# Engineering a minibinder against a Pseudonocardia RidA family protein

The target was a RidA family protein from Pseudonocardia.

Target sequence: MSRFERTVGQSPILPGTVSANGLVFTSGLIAPAAFAAITSGAVVPASRQIVDTVATLRATLAAAGVGVEDVVKVNAYLSSADLTADWNDAFLGVWPGGGPARTTLVVGFTSPAVHFELEAVAATP

Starting binder sequence: SEEERVMRVYFKNFKAYLRIRGIEYDPDRRPELEKNRTYRQALAMLRAIFAILSEDGEERLEELLRR

Predicted complex (target, then binder):
């Protein structure tokens, strides 16, 4: 029978990852400063949110024993289409030779503080 | 500062995460806690978050860990 492993996430009720059957699923990830800005109302520039969310993804995968090279699917959520070029640049910075399957959408977030969210699926080696 | 506030939020969440898993954080027990896999994983993630938040994030985390 499969068993699920979980890693720490951005809050006590939000795991970083859940793993089963050779796959690692991340929670939706946002920049740490944007997470805190939900309650404070601080402004975190969208470009910083993209960069810091990617850094959070790397740390989240590492906690599960995998890396960006193991990622097979990425979903990105943008507050505006104007962010598409910035996300594409970040994507190519992580996967310069092409990368995982991808979906990118413009969405409404539950807080106006959030401009970028990322989720990923990795395969264990 | 806002960075300080964010860091306190994540440190509080780190302690809450450990508590849910039956681990009480205590600065005087840090060598013993390092033997626990759940603690090491949670601390490593917290350290990465602090480094994302600030250039001096690891120093700031160590200050919170020591009290």
């Amino acid at each position: 029978m499969s068993r699920f492993e979980r890693t720490v996430g951005q809050s006590p009720i939000l795991p970083g990852t859940v793993s089963a059957n050779g796959l690692v699923f991340t929670s939706g990830l946002i920049a740490p400063a944007a997470f805190a800005a939900i309650t404070s109302g601080a402004v975190v520039p969208a470009s910083r949110q993209i960069v810091d969310t990617v850094a959070t993804l790397r740390a989240t995968l590492a906690a599960a024993g995998v890396g960006v090279e193991d990622v097979v699917k990425v979903n990105a959520y943008l507050s505006s289409a104007d962010l598409t070029a910035d996300w594409n640049d970040a994507f190519l910075g992580v996967w310069p030779g092409g990368g995982p399957a991808r979906t990118t959408l413009v969405v409404g977030f539950t807080s106006p503080a959030v401009h970028f969210e990322l989720e990923a699926v990795a395969a264990t080696p | 500062s806002e960075e300080e506030r964010v860091m306190r939020v994540y440190f509080k969440n780190f302690k809450a995460y450990l508590r849910i898993r039956g681990i009480e954080y205590d600065p005087d027990r840090r060598p013993e806690l390092e033997k626990n896999r759940t603690y090491r994983q949670a601390l490593a993630m917290l350290r990465a978050i602090f480094a994302i938040l600030s250039e001096d994030g690891e120093e700031r985390l160590e200050e919170l860990l020591r009290r």

All structures were predicted, and each effect reflects a computed assessment of the interface rather than a measurement.

## Around target P32 and V8

Design 1 changed the binder's N to D at position 13 and L to Y at position 53. N13 had touched target P12, while L53 had met target P32 and A33 and hydrogen-bonded through its backbone to target R48. The pair was predicted to be deleterious. Both replacements kept their packing, but the R48 bond disappeared, as did one from binder R5 to target A36, which may explain the decline.

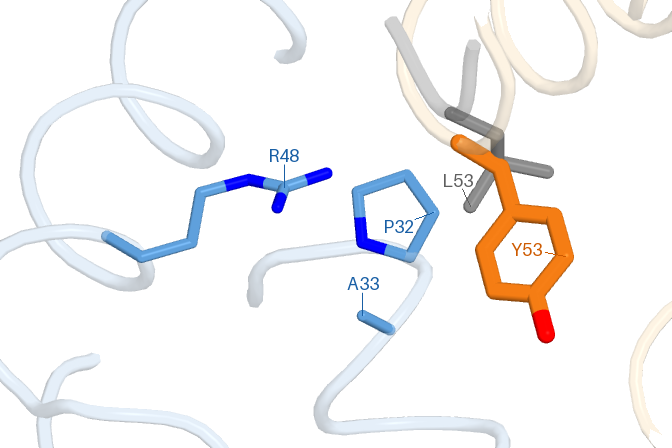
L to Y at position 53 near target P32, A33 and R48, with the old side chain gray, the new orange and target residues blue. These views use one predicted model apiece and draw its polar contacts as dashes; the discussion ignores those that don't recur across predictions.

Design 2 changed Y to R at position 10 and L to R at position 53. Both original residues had touched target P32, and Y10 also met target F35. The predicted effect was strongly deleterious. No reliable binding arrangement emerged, perhaps because charged groups suited this nonpolar patch poorly.

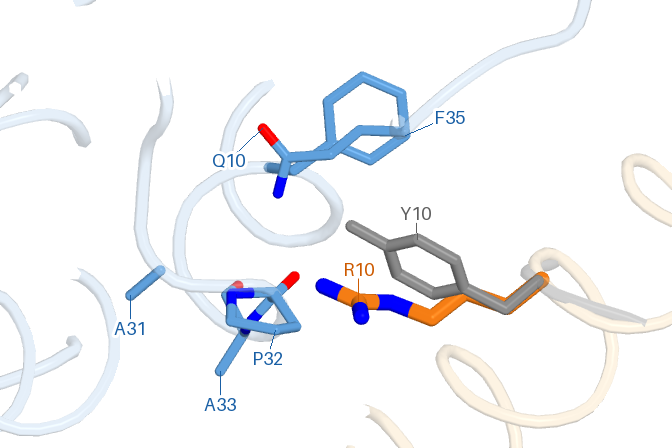
Y to R at position 10, overlaid on the earlier pose near target P32 and F35.

Design 3 changed V to T at position 6, beside target A36, and M to Y at position 45, beside target V8, A59 and T60. Predicted to be beneficial, it became the baseline. T6 retained its contact, Y45 additionally reached target G9, and binder N13 gained a hydrogen bond to the backbone of target Q10. A broad ring may have covered this surface better than methionine, although neither change was tested alone.

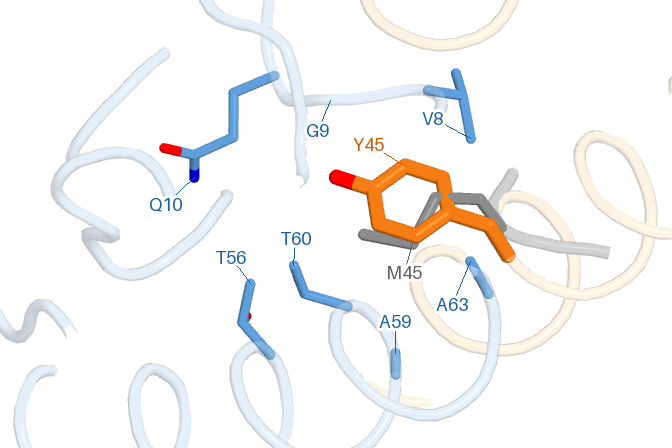
M to Y at position 45 near target V8, G9, A59 and T60.

Design 4 combined N to Q at position 13, Y to F at position 45 and I to A at position 52. N13 had contacted target Q10 through P12, Y45 the patch around target G9, and I52 target P32, D52, A55 and T56. Together, these were predicted to be strongly deleterious. The binder could not be placed with confidence, possibly because alanine was too short to replace isoleucine's packing.

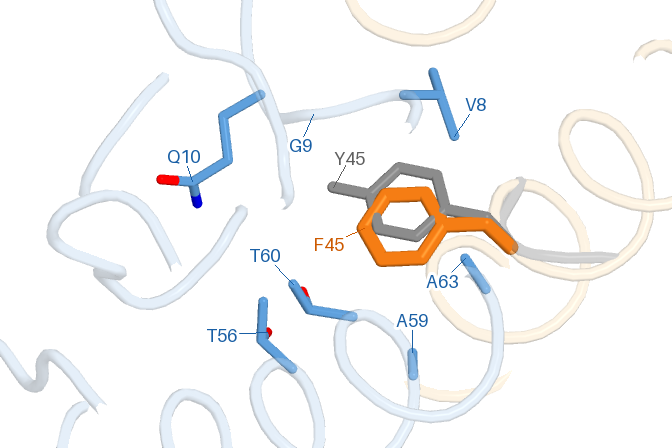
Y to F at position 45, overlaid on the earlier pose near target V8 and T60.

## The target's N-terminal loop and nearby helices

Design 5 changed A to V at position 16, Y to L at position 17 and R to I at position 21. A16 had grazed target P12, Y17 had lain against target T7 and V8, and both Y17 and R21 had hydrogen-bonded to the backbone of target R6. The set was predicted to be highly deleterious. V16 and L17 still packed against the loop, but I21 made no lasting contact. Aliphatic side chains could not supply the two hydrogen bonds, a plausible cost.

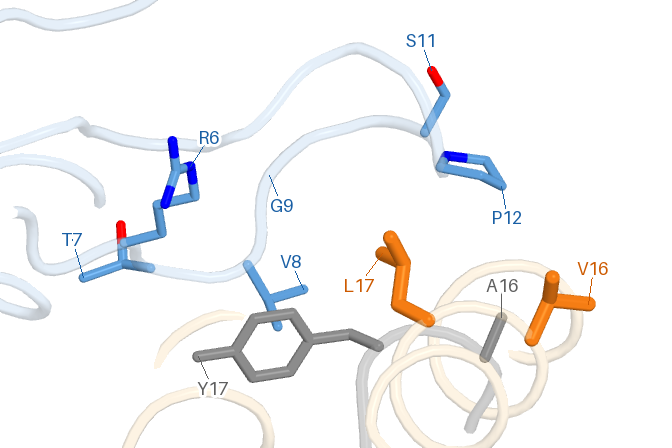
Y to L at position 17 and A to V at position 16 near target R6, V8 and P12.

Design 6 introduced Q to R at position 41, Y to R at position 45 and L to K at position 53. Q41 had skimmed target A63, Y45 had bridged target V8 and T60, and L53 had met target P32 and A33. A strongly deleterious effect was predicted, with no dependable pose. Three added positive charges probably matched these largely nonpolar surfaces badly.

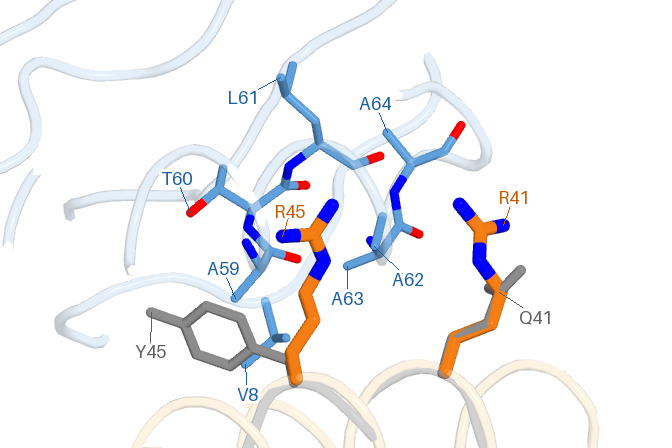
Y to R at position 45 and Q to R at position 41, overlaid on the earlier pose near target V8, T60 and A63.

Design 7 changed Y to F at position 17, which had bonded to target R6, and I to Q at position 49, which had rested on target P32. The combination was predicted to be markedly deleterious. F17 kept its packing but lacked the hydroxyl for that bond. Q49 traded its nonpolar contact for a hydrogen bond to target T56, apparently too little compensation.

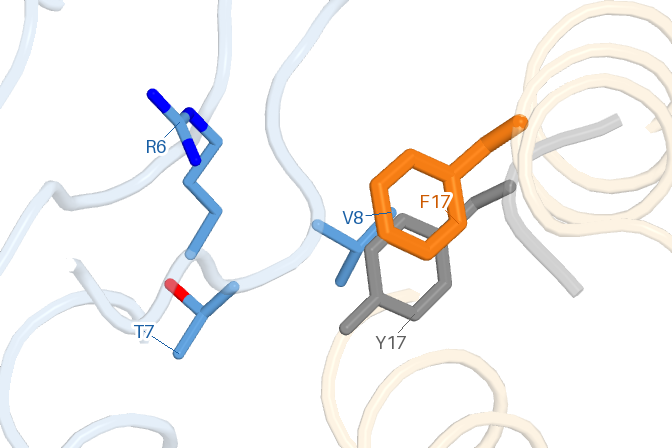
Y to F at position 17 near target R6, T7 and V8.

Design 8 changed T to I at position 6, next to target A36, and Y to M at position 45, next to target V8, G9, A59 and T60. This was predicted to be deleterious. I6 added target A33, but M45 fell short of target G9, consistent with a preference for a ring there.

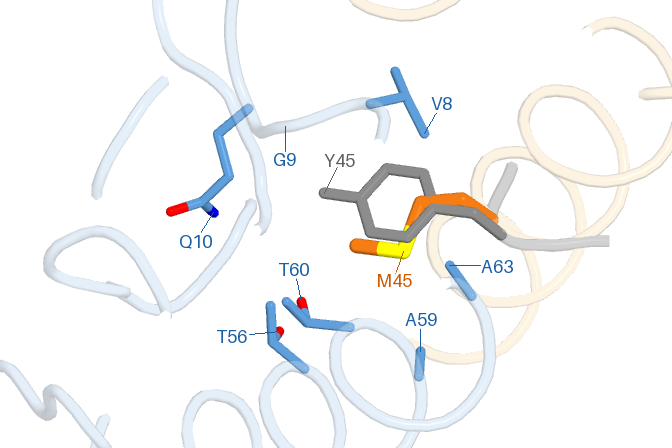
Y to M at position 45 near target V8, G9, A59 and T60.

## The surfaces around target F35 and A59

Design 9 changed Y to F at position 10 and L to T at position 53. Y10 had touched target Q10, P32 and F35, hydrogen-bonding to the first, and L53 had touched target P32 and A33. The pair was predicted to be beneficial and was carried forward. F10 preserved the packing, T53 made only glancing contacts, and binder T6 gained target P32 and A33. The hydroxyl and the leucine thus both seemed dispensable.

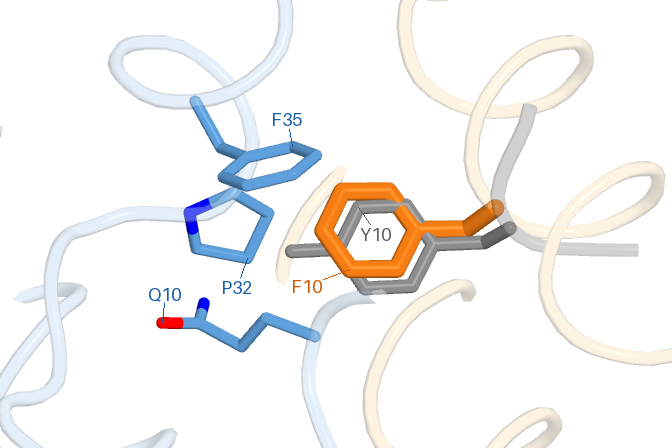
Y to F at position 10 near target Q10, P32 and F35.

Design 10 combined R to K at position 5, A to S at position 16 and A to P at position 48. The old residues had touched target S40, P12 and, faintly, A59, respectively. The predicted result was deleterious. K5 lost steady contact, S16 kept its partner, and P48 met target A59 while binder Y45 lost it. Proline, lacking a backbone amide hydrogen, may have distorted the binder's third helix.

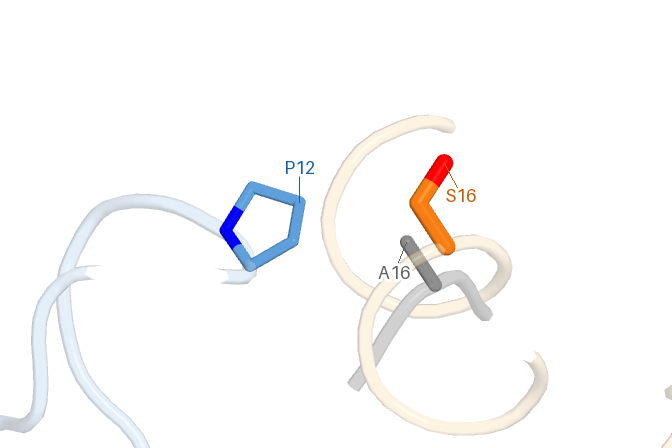
A to S at position 16 near target P12.

Design 11 changed F to G at position 10, Y to F at position 45 and A to G at position 48. F10 had covered target Q10, P32 and F35, and Y45 target V8, G9 and A59, which A48 had just brushed. These changes were predicted to be severely deleterious. F45 held its contacts, but neither glycine engaged the target steadily. Losing the F10 ring and making two helices more flexible were likely causes.

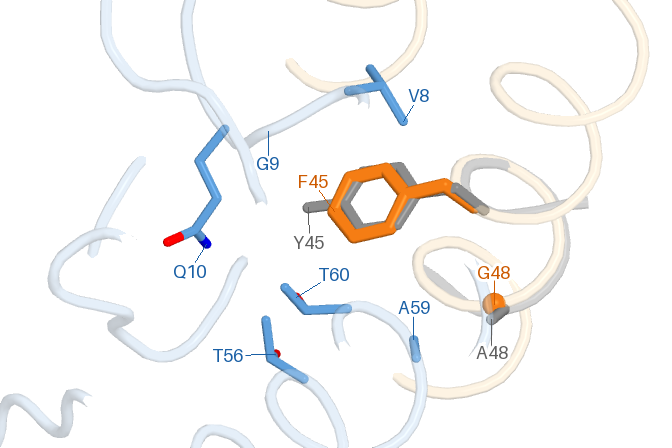
Y to F at position 45 and A to G at position 48 near target V8, G9 and A59.

Design 12 changed I to F at position 20, beside target P12, and Y to F at position 45, beside target V8, G9 and A59. It was predicted to be roughly neutral, and the baseline stayed. F20 lost steady contact while F45 kept all three, suggesting that the ring mattered more than the hydroxyl at position 45.

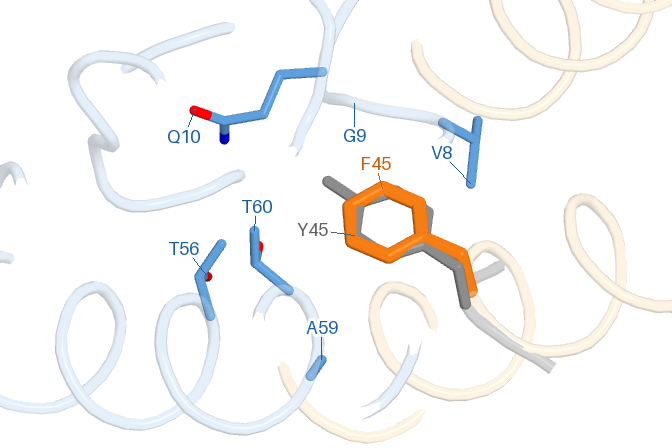
Y to F at position 45 near target V8, G9, A59 and T60.

## Target P12 and the surrounding interface

Design 13 introduced N to E at position 13, I to M at position 49 and I to Y at position 52. N13 had contacted target Q10 through P12, both isoleucines target P32, and I52 also target D52 and A55. The trio was predicted to be strongly deleterious. Without a trustworthy pose, crowding by tyrosine and an unfavorable glutamate charge remained only possibilities.

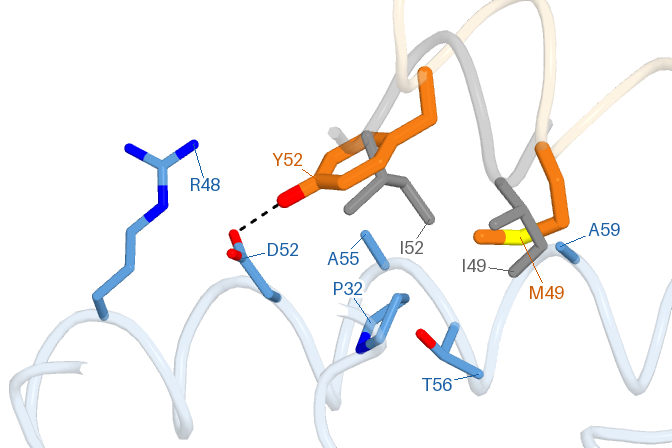
I to Y at position 52 and I to M at position 49 near target P32, D52, A55 and T56.

Design 14 changed V to F at position 9, A to I at position 16 and I to L at position 20. V9 had touched target F35 and A36, and the others target P12. The set was predicted to be beneficial and joined the baseline. All three kept their partners, binder Y17 reached target P12, I52 met target T56, and Y45 hydrogen-bonded to target T60. Larger nonpolar side chains at positions 9 and 16 may have filled the interface better, offsetting the loss of N13's hydrogen bond.

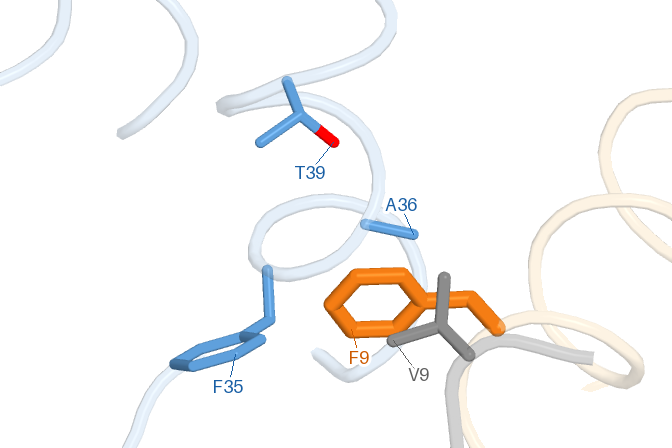
V to F at position 9 near target F35, A36 and T39.

Design 15 changed N to H at position 13, against target P12, and I to V at position 49, against target P32. The predicted effect was about neutral, and neither change was kept. Both contacts persisted, suggesting some latitude in side chain size.

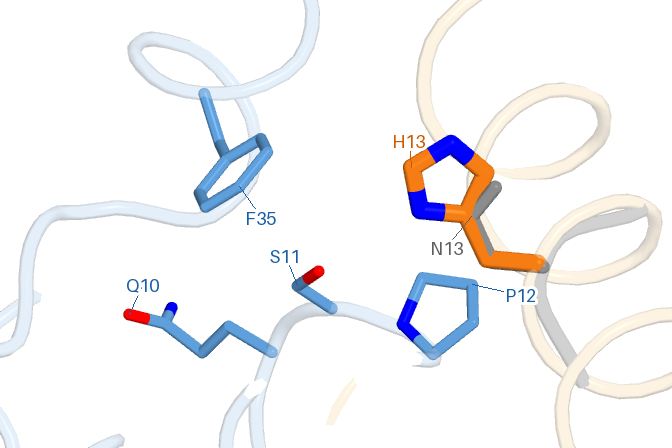
N to H at position 13 near target Q10, S11, P12 and F35.

Design 16 changed Y to E at position 17, which had covered target V8 and P12, and A to S at position 42, which had grazed target V8. The pair was predicted to be highly deleterious. S42 remained peripheral, but E17 lost target V8 and binder N13 lost target P12. A carboxylate was probably a poor substitute for a ring against these nonpolar residues.

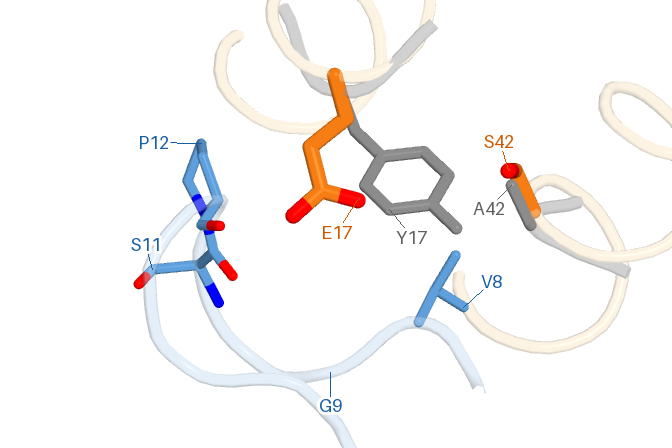
Y to E at position 17 and A to S at position 42 near target V8 and P12.

## The whole interface

Design 14 was the best overall, with a confidently modelled interface predicted to be far better than the starting one. It carried T6, F9, F10, I16, L20, Y45 and T53.

Final binder sequence: SEEERTMRFFFKNFKIYLRLRGIEYDPDRRPELEKNRTYRQALAYLRAIFAITSEDGEERLEELLRR

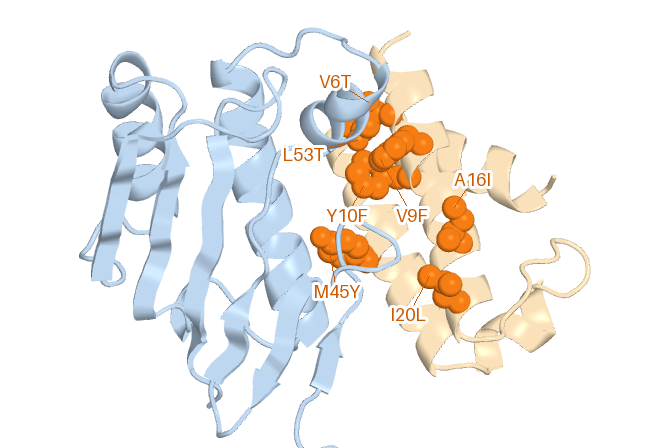
The final complex, with the target pale blue, the binder pale orange and side chains that differ from the start as orange spheres.

The predictions favored a largely nonpolar face built from the binder's first and third helices, although grouped changes left individual preferences as inferences. On the first helix, they favored phenylalanines at positions 9 and 10 around target F35, threonine at 6 beside target A36, aliphatic residues at 16 and 20 against target P12, and tyrosine at 17 over target V8. On the third, they favored an aromatic ring at 45 spanning target G9 and A59, isoleucine or valine at 49, and isoleucine at 52, the latter two positions meeting target P32. They disfavored designs with charges at binder positions 10, 13, 17, 45 or 53, glycine or proline within the contacting helices, or a much smaller or larger side chain at 52.